# Changing a nanobody against a DUF3489 protein

The starting design was a 121-residue nanobody (VHH), set against a DUF3489 domain-containing protein from Roseobacteraceae.

Target sequence: MTEQQSQPLKTDHAKPRPSKLAGRTKSGELCKLLSRRSGATVAQLQSKLDWQPHTIRAAISRLRKAGVTIDLDRSGRSPRYRIVSHGADQ

Starting design: EVQLVESGGGTVQPGGSLRLSCEVSGTNVIRAVVGWDRQAPGKQRELVATIIGANGIIYADSVKGRFAISRDKDKNTVYLEMNNLKPEDTAVYYCDVIVRYPGSDEAYDSWGQGTQVTVSS

Modelled complex:
Amino acid sequence: MTEQQSQPLKTDHAKPRPSKLAGRTKSGELCKLLSRRSGATVAQLQSKLDWQPHTIRAAISRLRKAGVTIDLDRSGRSPRYRIVSHGADQ
Amino acid sequence: EVQLVESGGGTVQPGGSLRLSCEVSGTNVIRAVVGWDRQAPGKQRELVATIIGANGIIYADSVKGRFAISRDKDKNTVYLEMNNLKPEDTAVYYCDVIVRYPGSDEAYDSWGQGTQVTVSS
């Protein structure tokens, strides 16, 4: 992420920060949001990633094609996508 | 707390190979989303490779077929084998993890200080 947005003018000279605080790629942020216990709705993903819904669904489809198990929980008011890392891990 | 230590970077000629290692402590690499990002000078950070869940692996299109990510649960280490390296692969490579703690809804990420890979003719 990055200096993408004009922050206060000193962001071009922001003090060095640990790489842990560097902006995450949007693909990484998608994985992080989908890794939450509750997962994320398309609206939450749209808000956080600033992506259109079709881009979000395409990205999720790409993850599934790559072998990522993503659950779609329709029990609530809005469907939620969640990466299933469960099994012996949980 | 999660800590990550990257190693294995260096300078190679185009077509060369390197193997990056990332020793992880504070979490189990088989229970986390683990991967590698990179950032070249003047460029935005980009995903290189990520292992998600038991079998899911994502690669950036630019490295598909040349890079391979893996993990070793006994050493709690994540690897990135990089083959047929090109000048555009020059970057600082960061190992990263995403962890969800029991009892928390949120996922947290950490990454290390990075290791430099330079591909120059």

Numbering runs sequentially along each chain, with no antibody scheme. The nanobody's CDR3 lay along a target helix and the loop after it, forming salt bridges with target Arg24, Lys32 and Arg36. CDR2 rested on target Leu63, Val68 and Ile83, while framework Trp111 met target Ser19 and Leu21.

Every structure and binding effect here is a computed prediction, at best a reasonable guess, and none was measured. Each candidate was compared with the reference, the best design up to then.

## I52T

Changing I52T in CDR2 sharply decreased predicted affinity. Ile52 had packed against target Val68 and Ile83, but the threonine candidate could not be placed reliably. A polar hydroxyl probably suited that hydrophobic patch poorly.

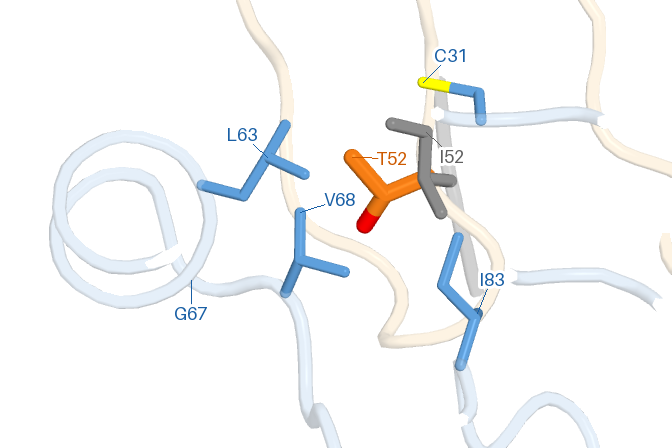
I52T overlaid on the earlier pose near target Val68 and Ile83, with the old side chain gray, the new one orange and target residues blue. Dashes in these pictures mark polar contacts in a single prediction; the description keeps to bonds found in a majority of the models.

## R100E and A107I

With R100E and A107I in CDR3, predicted affinity fell steeply. Arg100 had hydrogen-bonded to the backbone of target Ser35 and leaned on Arg36 and Arg37, while Ala107 sat against target Lys32 and Ser35. No dependable pose emerged, and either the reversed charge or the added bulk could have been responsible.

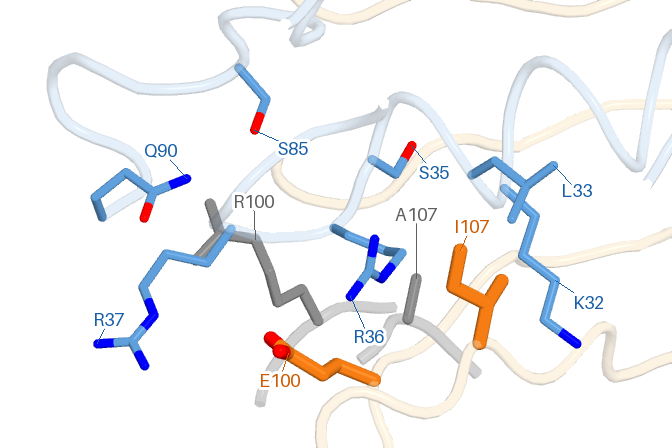
R100E and A107I overlaid on the earlier pose, near target Lys32, Ser35, Arg36 and Arg37.

## A107L

On its own, A107L decreased predicted affinity. Alanine had fitted against target Lys32 and Ser35, whereas leucine left the binding geometry uncertain. There may have been little spare room beside that helix.

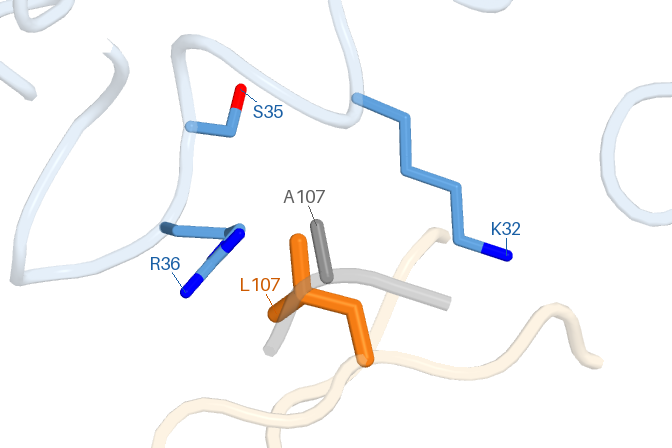
A107L beside target Lys32, Ser35 and Arg36.

## I58T, R100L and E106Q

Combining I58T in CDR2 with R100L and E106Q in CDR3 brought a large decrease in predicted affinity. The changes replaced a hydrophobic partner of target Leu63, the side chain bonding to target Ser35, and an acid paired with target Arg36. With no trustworthy pose, their effects could not be separated.

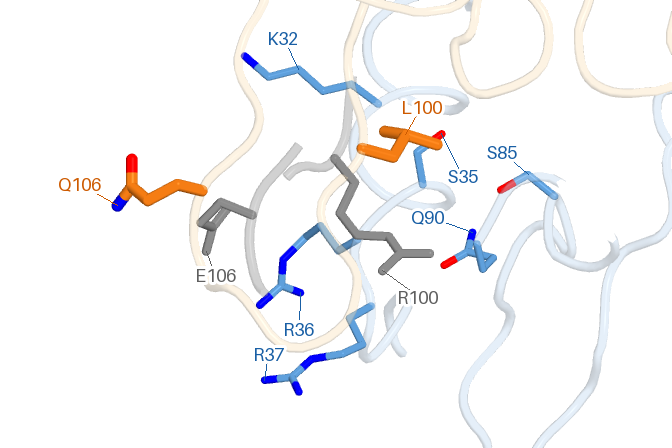
R100L and E106Q overlaid on the earlier pose, near target Ser35, Arg36 and Arg37.

## S104Y

Predicted affinity increased with S104Y in CDR3, and this candidate became the reference. Serine had only grazed target Arg37, and tyrosine brushed both Arg37 and Thr11. The pose shifted, and binder Asp105 gained packing against target Arg36, so the benefit may have been indirect.

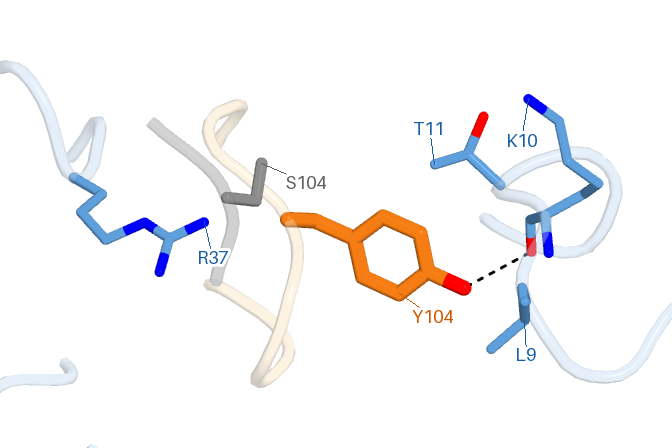
S104Y with target Leu9, Lys10, Thr11 and Arg37.

## V33L and D109A

Pairing V33L in CDR1 with D109A in CDR3 lowered predicted affinity. Valine had skimmed target Ser35, while leucine packed on target Cys31. Alanine, however, gave up Asp109's salt bridges to target Arg24 and Lys32, a loss that may have outweighed the new packing.

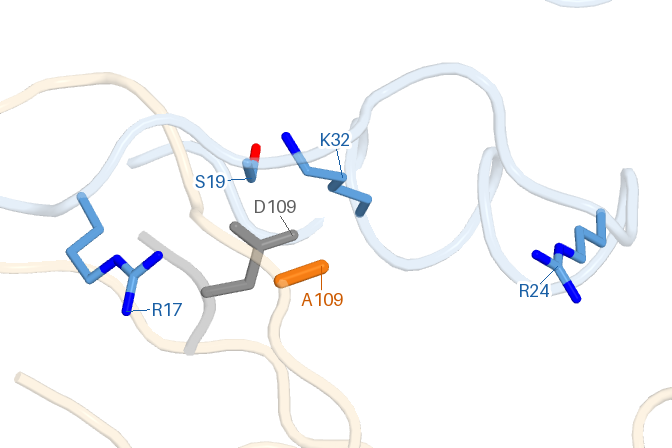
D109A near target Ser19, Arg24 and Lys32.

## R100F and E106A

A large drop in predicted affinity followed R100F and E106A, and the complex had no reliable arrangement. Arg100 had lain against target Arg36 and Arg37, close to the latter's positive charge. Any relief from that repulsion apparently failed to offset losing the arginine's fit, Glu106's salt bridge to target Arg36, or both.

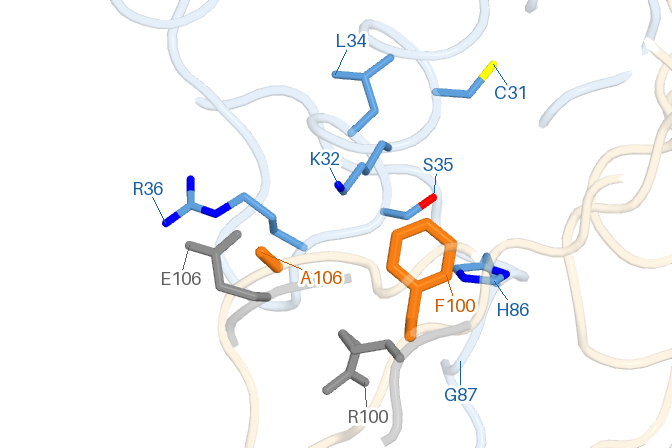
R100F and E106A overlaid on the earlier pose, near target Lys32, Ser35 and Arg36.

## I52V

The I52V change left predicted affinity about the same, and the reference stood. Valine kept the packing on target Val68 and Ile83 but lost that on Cys31, while binder Asp96 and Ile98 picked up target Arg24. Since valine and threonine are similar in size, polarity was the likelier problem with I52T.

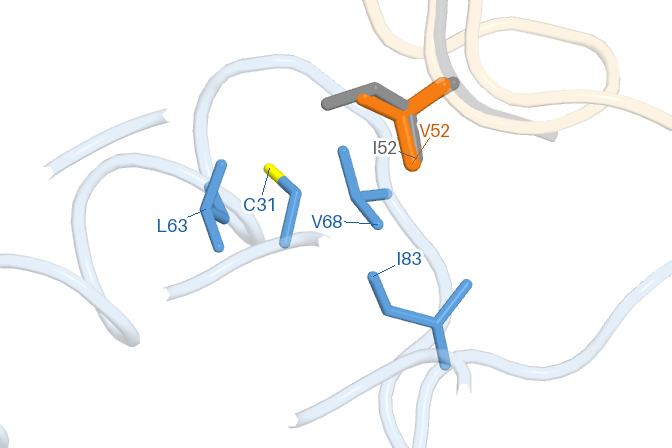
I52V among target Cys31, Leu63, Val68 and Ile83.

## Y104E

Predicted affinity hardly moved with Y104E, so tyrosine stayed. Glutamate made only glancing contact with target Arg37, and binder Asp105 lost its packing on target Arg36. Neither that packing nor the aromatic ring seemed essential, leaving the earlier gain without a clear explanation.

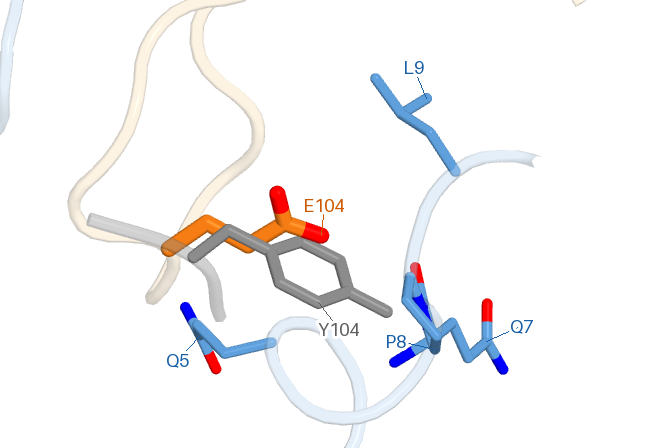
Y104E near target Gln5, Gln7, Pro8 and Leu9, with the old binder overlaid on the new pose.

## R31P and Y101W

Together, R31P in CDR1 and Y101W in CDR3 increased predicted affinity, and both were kept. Like the arginine before it, Pro31 only brushed target His86, though binder Ile30 now packed there. Tyr101 had lacked a steady contact, whereas Trp101 made a backbone hydrogen bond with target Arg37.

Binder Arg100 also moved from target Arg36 and Arg37 onto Ser35, trading a nearby positive charge at Arg37 for one at Arg82. The loops may have settled better, but neither change could be credited alone.

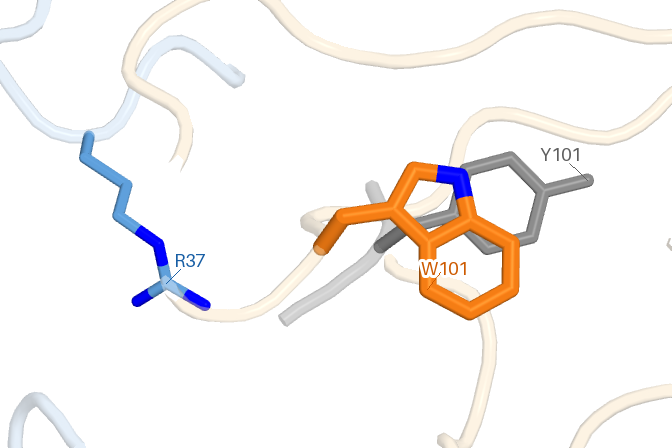
Y101W beside target Arg37.

## G56Y

Introducing G56Y in CDR2 cut predicted affinity heavily. Glycine had lightly touched target Ala66, Gly67 and Val68, and tyrosine yielded no convincing pose. The ring may have crowded this spot, next to binder Ile57's backbone bond with target Ala66, or the loop may have needed glycine's flexibility.

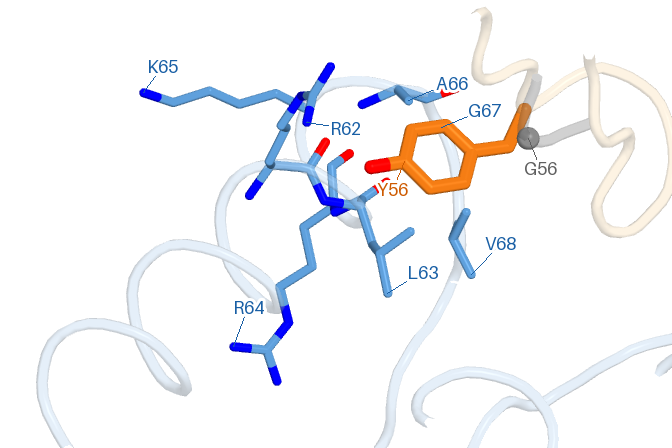
G56Y overlaid on the earlier pose, near target Ala66, Gly67 and Val68.

## R100K, P102Y and D105R

Three CDR3 changes, R100K, P102Y and D105R, decreased predicted affinity greatly and left the pose unresolved. Arg100 had bonded to the backbones of target Ser35 and Ile83, while Pro102 merely grazed target Arg37. Asp105 had held target Arg36 by a salt bridge and Arg37 and Ser38 by hydrogen bonds. Reversing its charge beside two arginines was a plausible cause, though not an isolated one.

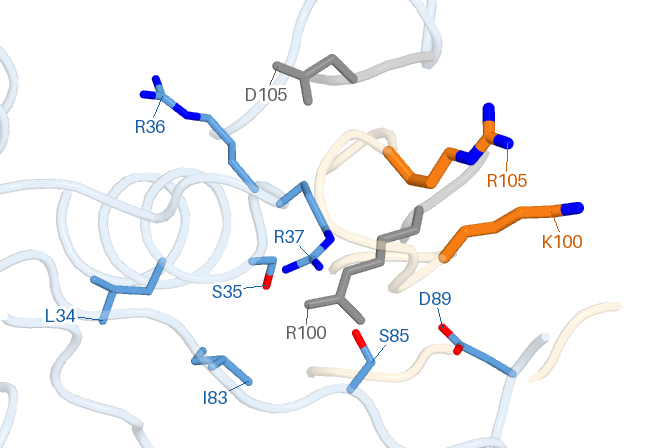
R100K and D105R near target Ser35, Arg36, Arg37 and Ile83.

## R100S and A107P

The candidate with R100S and A107P showed decreased predicted affinity. Serine still bonded to the backbone of target Ser35 but lost arginine's bond to Ile83. Proline extended alanine's packing on target Ser35 to Lys32 and Arg36, and binder Glu1, Asp96 and Tyr108 gained contacts. The additions apparently did not make up for arginine's lost reach or a stiffer loop.

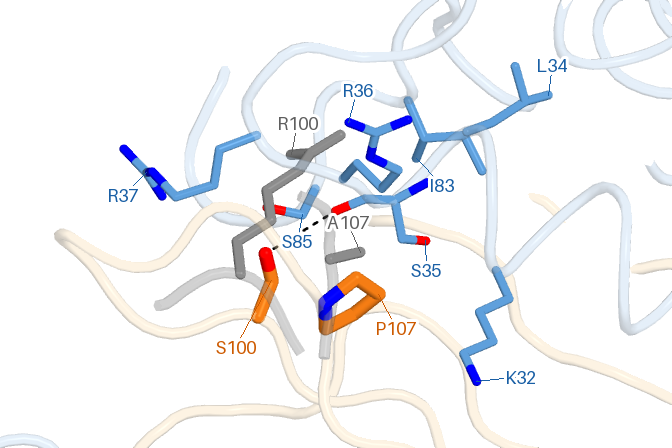
R100S and A107P with target Lys32, Ser35, Arg36 and Ile83.

## D109G

Made alone, D109G reduced predicted affinity. Asp109 had packed on target Lys32 and formed a salt bridge with it, while glycine scarcely touched Lys32 or Arg24, and the pose shifted. The acid probably helped position CDR3 in this reference.

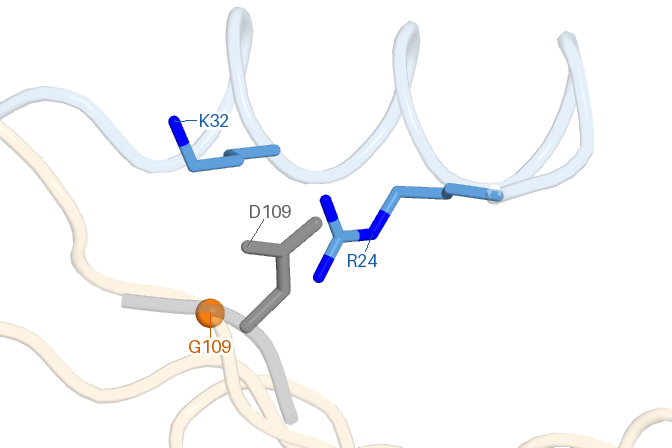
D109G beside target Arg24 and Lys32.

## I58L and E106D

Predicted affinity rose with I58L and E106D, giving a new reference. Leu58 only skimmed target Leu63, where isoleucine had packed on both Leu63 and Ala66. The shorter Asp106 kept the salt bridge to target Arg36 but lost the packing. Binder Arg100 gained a hydrogen bond to the backbone of target Gln90, yet the changed residues' own contacts did not explain the increase.

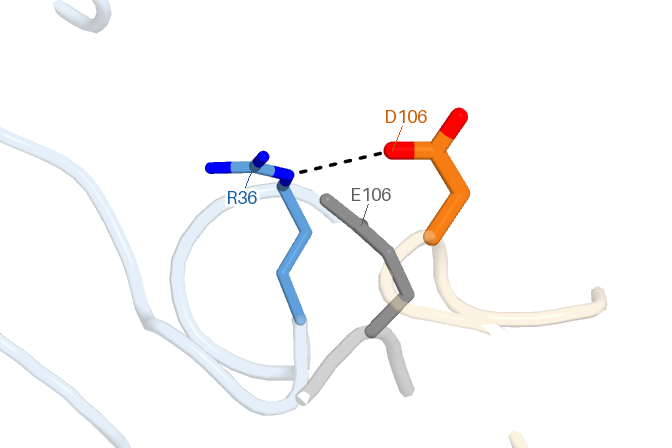
E106D beside target Arg36.

## A32T, V99I and D109G

Combining A32T in CDR1 with V99I and D109G in CDR3 increased predicted affinity, and all three were kept. Binder Thr32 packed on target Ser85, which alanine had only grazed. Position 99 had no steady contact before or after. Gly109 gave up salt bridges to target Arg24 and Lys32, while binder Ala107 gained a backbone hydrogen bond with Lys32. Because D109G alone had hurt an earlier reference, the accompanying changes or the newer background probably compensated.

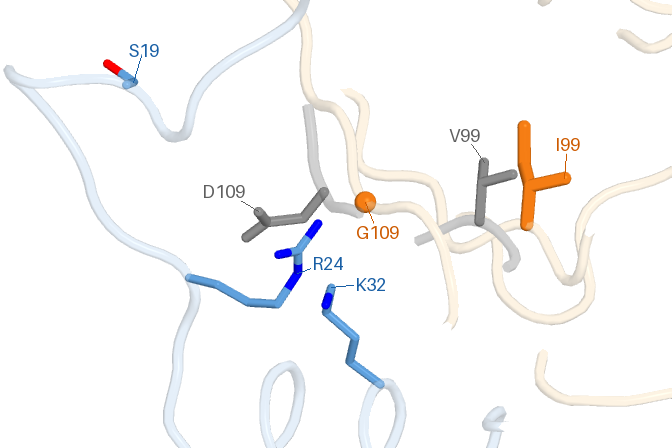
D109G and V99I with target Ser19, Arg24 and Lys32.

## What the predictions favor

That last candidate was the best overall, with a confidently modelled interface and far higher predicted affinity than the start. It carried R31P, A32T, I58L, V99I, Y101W, S104Y, E106D and D109G.

Final design: EVQLVESGGGTVQPGGSLRLSCEVSGTNVIPTVVGWDRQAPGKQRELVATIIGANGILYADSVKGRFAISRDKDKNTVYLEMNNLKPEDTAVYYCDVIIRWPGYDDAYGSWGQGTQVTVSS

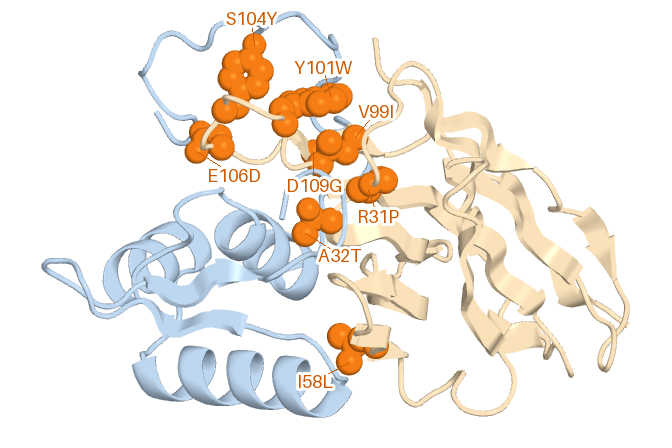
The final complex, with the target pale blue, the binder pale orange and side chains differing from the start as orange spheres.

The predictions favored acids facing this basic surface: binder Asp105 and Asp106 at target Arg36, and binder Asp96 at target Arg24. Asp109 was dispensable only in one combination. Binder Arg100 was the positive exception, reaching the backbones of target Ser35 and Ile83. Every candidate replacing it fared worse, although each carried other changes. Binder Trp101 and Tyr104 ended with backbone hydrogen bonds to target Arg37, and position 104 also tolerated glutamate.

Nonpolar side chains suited the rest: isoleucine or valine at binder position 52 against target Val68 and Ile83, and binder Ile98 against target Cys31 and Lys32. The models favored keeping binder Gly56 and Ala107 small, and avoiding polarity at position 52 or changes that strip the acids facing target Arg36.